The target is a Tol-Pal system-associated acyl-CoA thioesterase from Alphaproteobacteria, or possibly one domain of it. The binder is a nanobody, and both chains are numbered sequentially, not by an antibody scheme.

Target sequence: MDSAAAAFGDRSAAACDLPRAGAGRVSRHHFPVRIYYEDTDFSGNVYHAAYLKFFERGRTEFLRAEGIHHAELAGQGIAFAVRSMEIAFDGAAHIDDLLTVTTEVAAVTGARLTLTQTILRGETVLTRASVVVAAIKTSGGPARLPKAVLERFAPAR

Starting nanobody: QVQLQESGGGLVQPGGSLRLSCAASGRTDDIIAMGWFRQAPGKGREFVASILLSGNIRDYTDSVKGRFTISRDNAKNTMYLQMNNLKPEDTATYYCARLASFSSGTPPESAVHWGQGTQVTVSS

Predicted structure:
């Protein structure tokens, strides 16, 4: 039996010498989602489409924790739209599970925010996603990311 | 509903140590994260430390990093704050709290439920 965990040694000396990144603070957000009967299908598993809703709640609460509120942006004529999602389903969730949605920023441009998201039960990863979010005008058409978003997540300097 | 009770505060000289405890009772089965906040006289509450109970992931405000350690005893539903190398600036009422979410690097704005508080005074 090959133990992959034993193959990667705990070597910290080289990591201690690395320059500290000048980018903004790494922020991984954890949001709880309780599974209800409505989230499951006849198989007893959480239906695949439900995970999209959990990811969305996670993104909304992540932005709220950073001081970015959808309703306030809409009052400024700006909304977010998901441009794309890539999702891998690695395990099932069931009624009464307490899941955690994680969200962290993978990349920021002038127009797009790329987020890495996972759904966990305890420490077990059940679902992983990469999500590209774009700013749009509520009147229609593309927008640049709000200044507040860029200031929060763009690399320092 | 959950009830949170802090203990372990007191008077200590600069450079000393204290360990605060927060006992959780009642409905605790949906708690994912806990934290410590503090409030000095005439100031608002400020974030000190948080812990995500799954995986024991911890976050700290910059002024306490390396001196304070948050931890949890799963068997006792008790969270701890070990405070070492205490400074007069650490004087405050310390509150434990149940958090709605957890984020490393971003202090929570508020909490779902608060304890009653325990006084820590650091003075010569």
């Amino acid at each position: 039996m090959d133990s992959a965990a034993a193959a990667f040694g705990d070597r910290s000396a080289a990591a201690c010498d690395l320059p500290r990144a000048g980018a903004g603070r790494v922020s991984r957000h954890h949001f709880p989602v309780r599974i209800y009967y409505e989230d499951t299908d006849f198989s007893g598993n959480v239906y695949h489409a439900a995970y999209l809703k959990f990811f969305e709640r996670g993104r909304t609460e992540f932005l709220r924790a950073e001081g970015i509120h959808h309703a306030e942006l809409a009052g400024q004529g700006i909304a977010f739209a998901v441009r794309s999602m890539e999702i891998a389903f690695d395990g099932a969730a069931h009624i009464d599970d307490l899941l955690t949605v994680t969200t962290e920023v993978a990349a920021v441009t002038g127009a797009r925010l790329t987020l890495t998201q996972t759904i966990l039960r305890g420490e077990t990863v059940l679902t992983r996603a990469s999500v590209v979010v774009a700013a749009i005008k509520t009147s229609g058409g593309p927008a640049r990311l709000p200044k507040a978003v860029l200031e929060r997540f763009a690399p320092a300097r | 509903q959950v009830q949170l009770q802090e203990s372990g505060g007191g008077l200590v000289q600069p450079g000393g140590s204290l360990r605060l405890s927060c006992a959780a009772s009642g409905r605790t089965d949906d708690i994912i994260a806990m934290g410590w906040f503090r409030q000095a006289p005439g100031k608002g509450r400020e974030f000190v430390a948080s812990i995500l109970l799954s995986g024991n992931i911890r976050d700290y405000t910059d002024s306490v990093k390396g001196r304070f350690t948050i931890s949890r005893d799963n068997a006792k539903n008790t969270m701890y704050l070990q405070m070492n190398n205490l400074k007069p600036e650490d004087t405050a009422t310390y509150y434990c709290a149940r958090l709605a979410s957890f984020s490393s690097g971003t202090p929570p704005e508020s909490a779902v439920h608060w304890g009653q508080g325990t006084q820590v005074t650091v003075s010569s």

The site centres on a target strand running through H29, H30, F31 and P32. Around it lie L98 in another strand, E66 in a helix, and loops carrying S27, G122 and E123. All three binder CDR loops reach this surface.

Every structure and binding verdict here comes from computation, not experiment. Each round modifies the reference, the best design so far, and is compared with it.

## Round 1: positions 30, 102, 103 and 105

The substitutions are D to E at position 30 in CDR1 and, in CDR3, F to Y at 102, S to T at 103 and G to S at 105. The predicted outcome is a large loss of target engagement.

In the reference, binder F102 rests against target H30 and hydrogen-bonds with it backbone to backbone. Binder S103 lies against target H29, the G105 backbone bonds to target R25, and binder D30 only grazes target R34 and L98. The variant cannot be placed reliably, and no single substitution can be blamed.

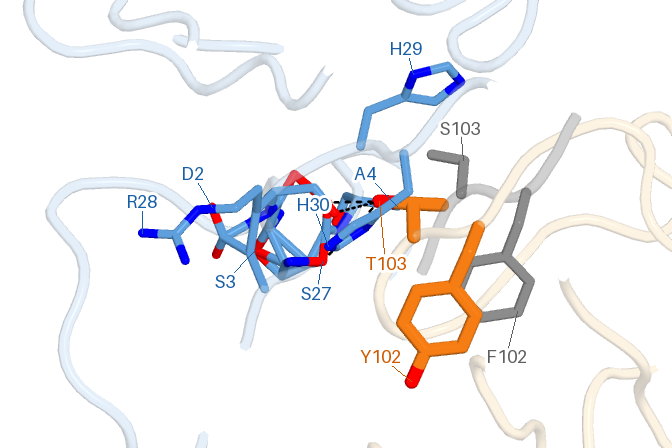
F to Y at 102 and S to T at 103 near target H29 and H30, with old side chains gray, new ones orange and target residues blue. Throughout, dashed lines are the polar contacts of just the one model drawn; the text follows the consensus of the predictions, so the two can differ.

## Round 2: positions 55, 100, 101 and 103

This variant has G to E at position 55 in CDR2 and, in CDR3, A to W at 100, S to Y at 101 and S to E at 103. It is predicted to bind far less strongly.

Binder S101 normally hydrogen-bonds to target H29 and nestles against H29 and F31, while binder A100 brushes F31 and P32. Larger residues may crowd this strand, and E55 could repel target E123. Without a dependable pose, both ideas remain guesses.

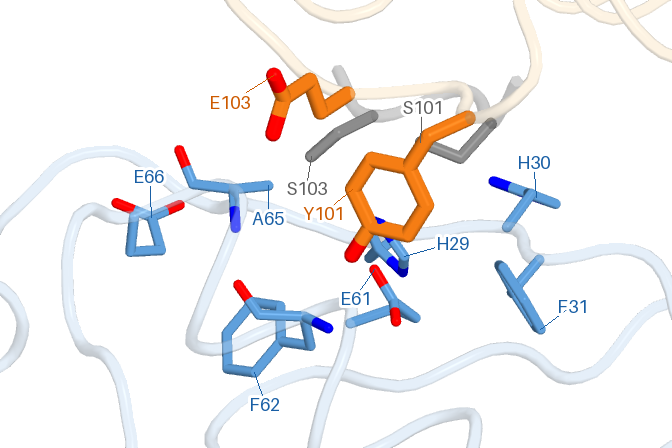
S to Y at 101 and S to E at 103, laid onto the reference pose near target H29, F31 and E66.

## Round 3: position 32

Carrying I to Y at position 32 in CDR1, the binder is predicted to be severely impaired relative to the reference.

Binder I32 makes nonpolar contact with target P32 and L98, whereas the tyrosine variant has no trustworthy pose. A long, rigid ring with a polar tip plausibly fits this patch less well than a compact, branched side chain.

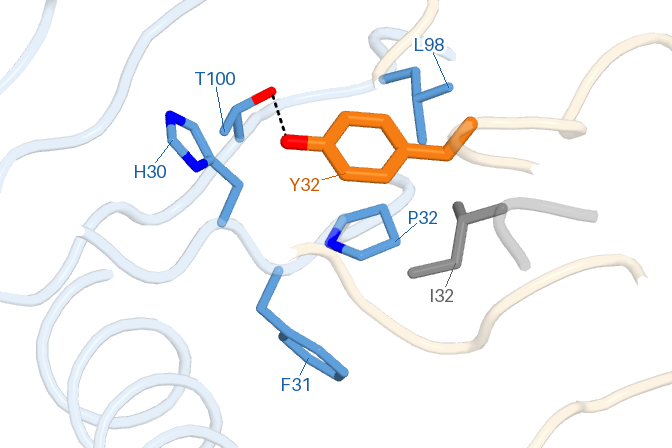
I to Y at 32 beside target P32 and L98.

## Round 4: position 105

For G to L at position 105 in CDR3, the computed outcome is a large loss.

Binder G105 bonds through its backbone to target R25, and with leucine no convincing complex emerges. Glycine permits tight turns and close approaches, so a side chain may disturb the loop or simply lack room.

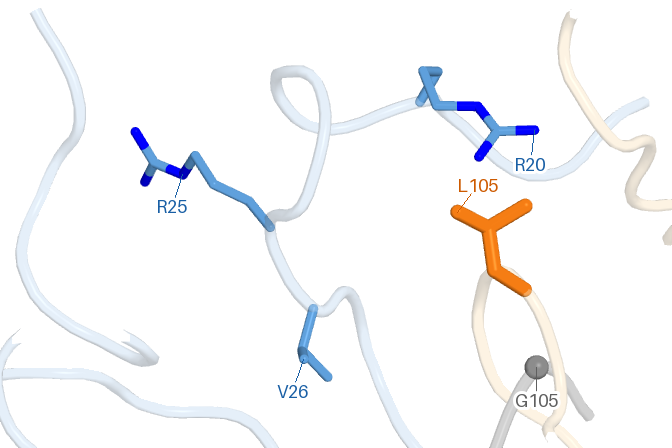
G to L at 105 near target R25 and V26.

## Round 5: position 55

The variant with G to H at position 55 in CDR2 is expected to bind much more weakly.

The backbone of binder G55 hydrogen-bonds to target E123. The histidine variant has no reliable placement, so the contacts cannot say whether its polar ring or a change in loop shape is responsible.

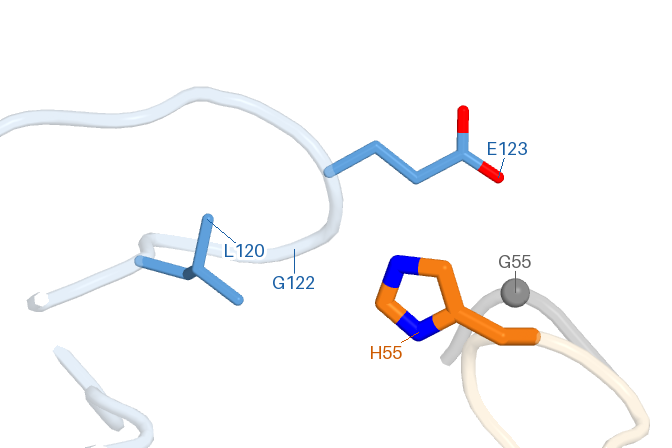
G to H at 55 near target L120, G122 and E123.

## Round 6: position 104

With S to H at position 104 in CDR3, modelled binding is greatly impaired.

Binder S104 uses its backbone to bond with target S27. Histidine could in principle do the same, yet its pose is uncertain. Its stiff ring may sit awkwardly against this target loop.

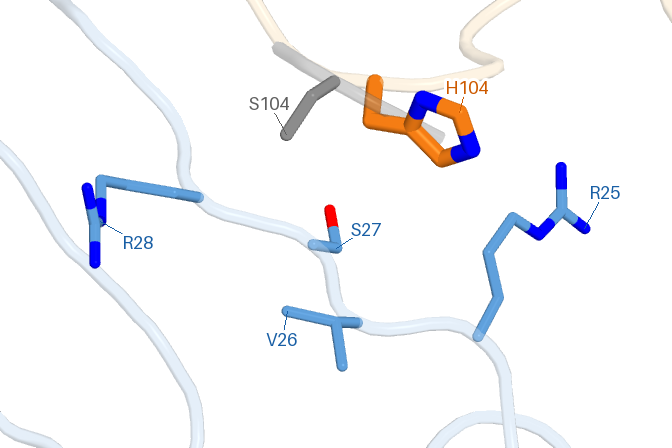
S to H at 104, laid onto the reference pose near target R25 and S27.

## Round 7: positions 54, 102, 104 and 107

The substitutions are S to D at position 54 in CDR2 and, in CDR3, F to W at 102, S to R at 104 and P to R at 107. The predicted outcome is an improvement, and this variant becomes the reference.

The pose shifts. Binder W102 keeps the backbone bonds and close contact with target H30, while R104 leans on target S27 in place of serine's backbone bond. D54 loses serine's bond to the target G122 backbone and scarcely reaches that residue. R107, replacing a proline with no stable contact, approaches the similarly positive target R152.

The broader ring at 102 may help, but the contacts offer no clear explanation, and the four substitutions share the credit.

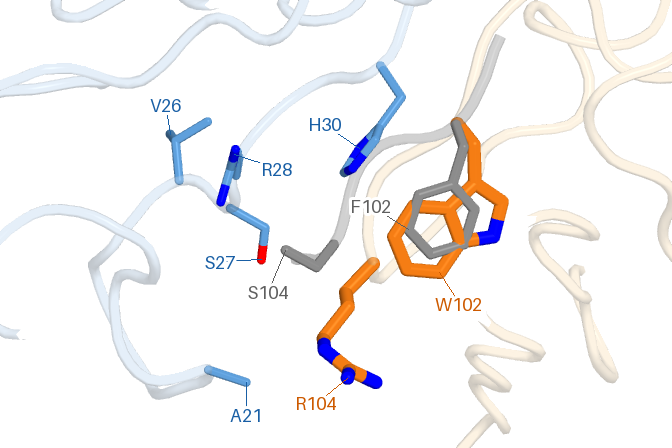
F to W at 102 and S to R at 104 near target S27 and H30.

## Round 8: positions 54 and 101

The variant with D to T at position 54 and S to L at 101 is predicted to bind far less strongly.

Binder D54 has little contact to lose, but S101 hydrogen-bonds to target H29, which leucine's side chain cannot do. That makes 101 the likelier cause, though the substitutions are not separated and no credible pose results.

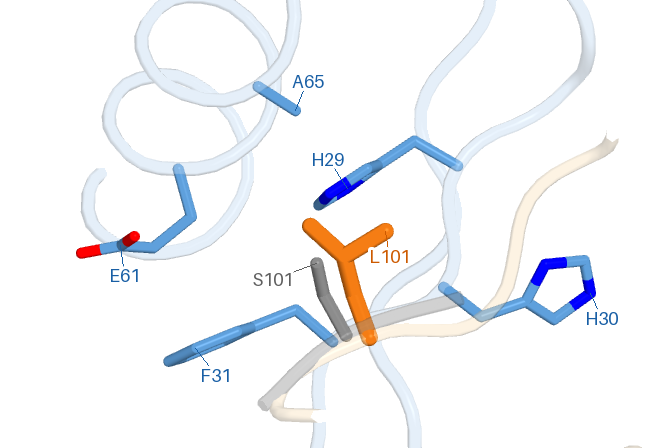
S to L at 101, laid onto the reference pose near target H29 and F31.

## Round 9: position 52

Carrying L to F at position 52 in CDR2, the binder is impaired in predicted binding.

Both side chains rest against target H30, but with phenylalanine, binder I32 loses its own contact with H30. The larger ring may disturb how these two binder residues share that histidine.

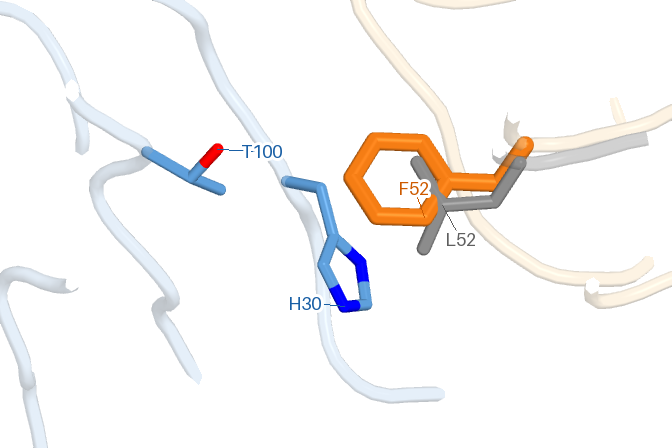
L to F at 52 near target H30 and T100.

## Round 10: position 55

The computed outcome of G to L at position 55 is an improvement, and the substitution joins the reference.

Since the pose shift, binder G55 only skims target E123. Leucine settles against it, perhaps covering the nonpolar stem of the glutamate. Histidine fared badly here in the starting design, so either side-chain character or the changed surroundings could account for the difference.

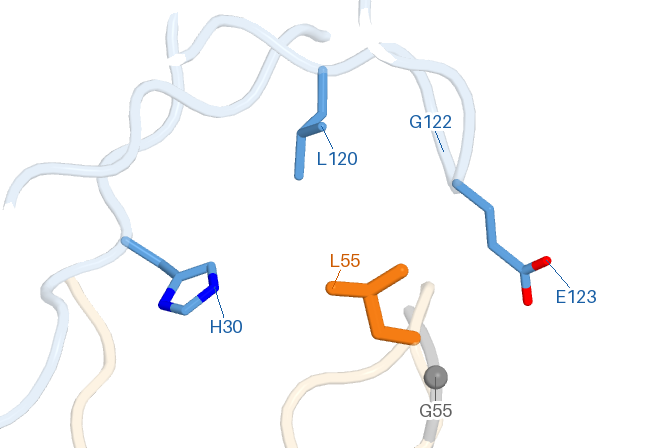
G to L at 55 near target L120, G122 and E123.

## Round 11: positions 54 and 109

The variant with D to H at position 54 and E to S at 109 in CDR3 is predicted to bind more strongly. Both substitutions enter the reference.

Binder H54 keeps the contact that D54 now makes with target G122 and adds a hydrogen bond to target T100. Position 109 has no lasting target contact before or after. The new bond is an appealing explanation, but removing negative charge at either position could also matter.

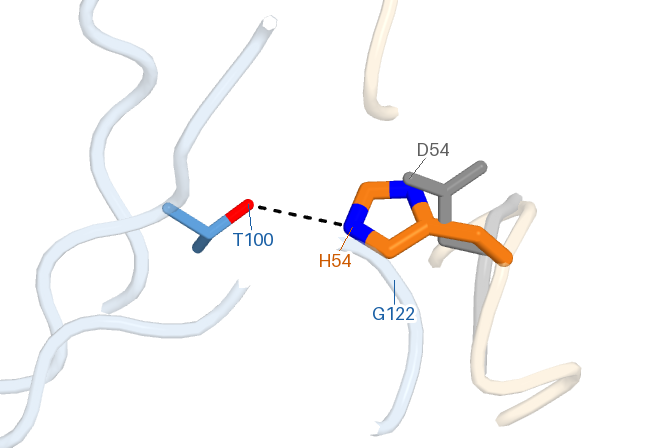
D to H at 54 beside target T100 and G122.

## Round 12: positions 31, 52, 55 and 107

Carrying I to N at position 31 in CDR1, L to Y at 52, L to F at 55 and R to K at 107, the binder is predicted to be impaired.

The pose shifts and gains contacts. Binder Y52 still touches target H30 and adds a hydrogen bond to T100. F55 leaves target E123 for H30, T100, L120 and G122. K107 forms a salt bridge with target E66, replacing arginine's bond to the A65 backbone.

CDR1 loses ground, however. Binder N31 lacks isoleucine's faint contact with target L98, D29 loses a backbone bond to target R34, and I32 again parts from target H30. These losses may outweigh the gains.

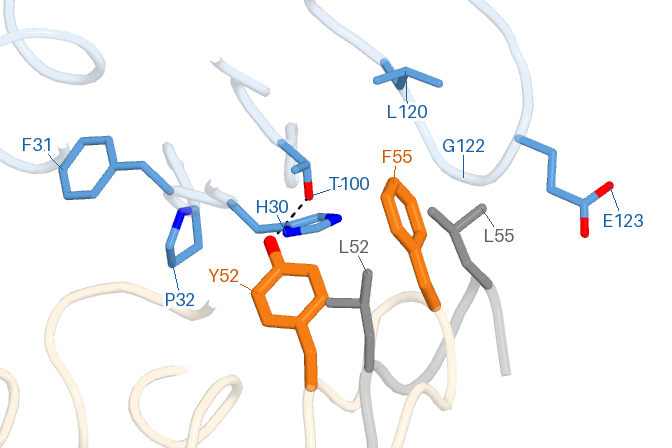
L to F at 55 and L to Y at 52 near target H30, T100 and L120.

## Round 13: position 107

The predicted outcome of R to P at position 107 is essentially no change, so the reference keeps arginine.

Restoring proline removes the bond to the target A65 backbone, but also the like-charge approach to target R152. The two effects may cancel, or both may be minor.

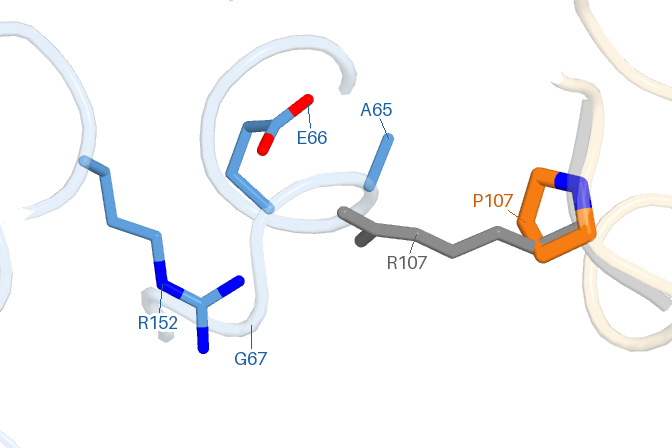
R to P at 107 near target A65 and R152.

## Round 14: positions 52, 54, 101 and 104

The variant with L to H at position 52, H to K at 54, S to E at 101 and R to Q at 104 is expected to bind much more weakly.

Binder R104 now forms a salt bridge with target D17, which neutral glutamine cannot replace. The other substitutions alter the binder's contacts with target H30, T100 and H29. With no dependable pose, their effects cannot be untangled.

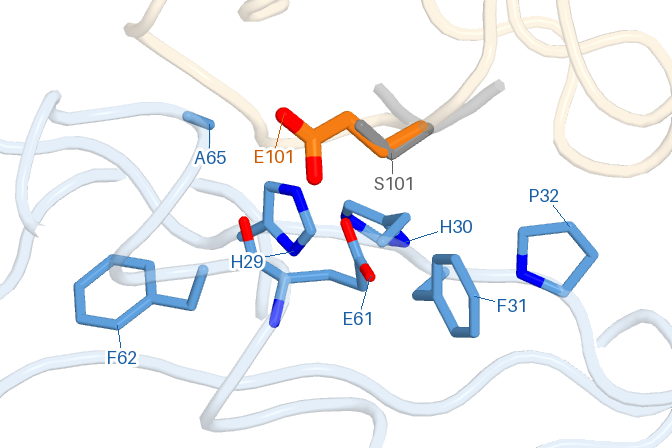
S to E at 101, laid onto the reference pose near target H29, F31 and E61.

## Round 15: position 32

With I to M at position 32, modelled binding is impaired.

Binder I32 now spans target H30, F31, P32 and L98. Methionine keeps H30 and P32 but lets go of F31 and L98. Together with the tyrosine result, this suggests that isoleucine's branched shape matters as well as its hydrophobicity.

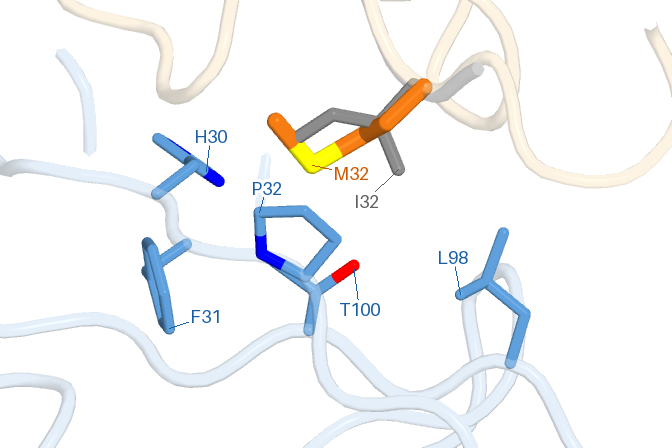
I to M at 32 among target H30, F31, P32 and L98.

## Round 16: position 102

For W to R at position 102, the computed outcome is a large loss.

Binder W102 lies against target H30 and pairs with its backbone. Arginine has the same backbone groups, yet gives no reliable complex. A broad aromatic side chain may hold this pairing in place better than a flexible, charged one.

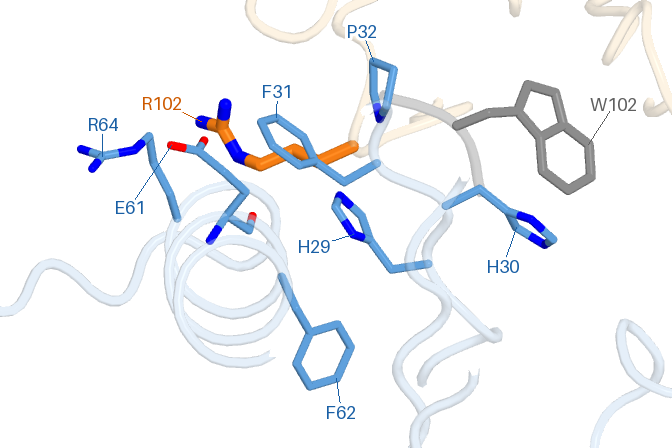
W to R at 102, laid onto the reference pose near target H29, H30 and F31.

## Round 17: positions 29, 31, 54 and 57

This variant has D to S at position 29 and I to V at 31 in CDR1, with H to R at 54 and I to Y at 57 in CDR2. It is predicted to bind far less strongly.

The pose shifts. Binder S29 keeps the backbone bond to target R34 but loses the salt bridge, which binder D30 takes up. V31 no longer reaches target L98. R54 trades target T100 and G122 for L98, and Y57 leaves target D17 for F8 and H30. Losing the T100 bond may contribute, but no substitution is isolated.

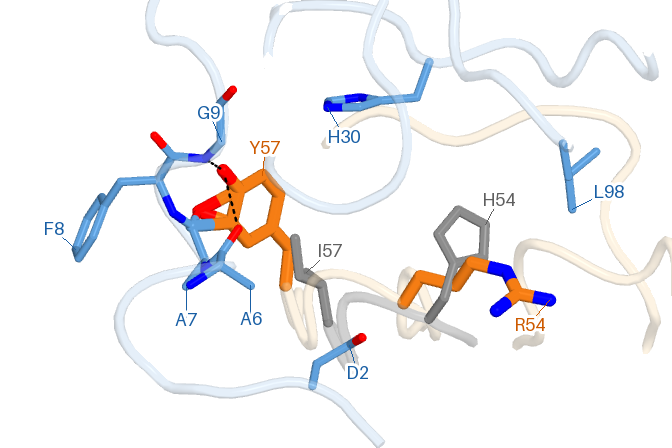
H to R at 54 and I to Y at 57 near target F8, H30 and L98.

## The best design and what the target favors

The best design comes from round 11. Relative to the start, it carries H54, L55, W102, R104, R107 and S109. Its modelled interface is confident, and its predicted binding is far better.

Final nanobody: QVQLQESGGGLVQPGGSLRLSCAASGRTDDIIAMGWFRQAPGKGREFVASILLHLNIRDYTDSVKGRFTISRDNAKNTMYLQMNNLKPEDTATYYCARLASWSRGTRPSSAVHWGQGTQVTVSS

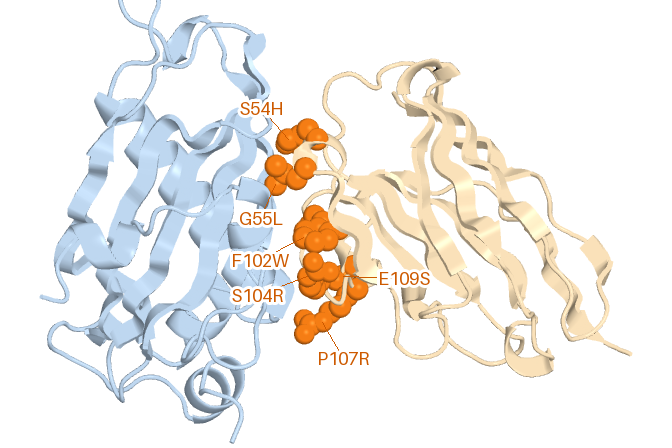
The final complex, with the target pale blue, the binder pale orange and side chains that differ from the start as orange spheres.

The predictions favor a close fit along the target strand from H29 to P32. That means an aromatic residue at binder position 102, supporting the backbone pairing with target H30, and aliphatic I32 and L52 alongside. Small, polar S101 bonds to target H29. Every variant replacing it fares much worse, though always with other substitutions present.

Around this core, the models favor binder L55 against target E123. They also support H54 bonding to target T100, R104 pairing with target D17 and D29 pairing with target R34, although none of these three benefits is isolated. Position 107 accepts arginine or proline about equally.

The predictions argue against tyrosine or methionine at binder position 32, phenylalanine at 52 and arginine at 102. In the starting design they also disfavor histidine at 55 or 104 and leucine at 105. Above all, they favor preserving the fit around target H30 over collecting new contacts that disturb it.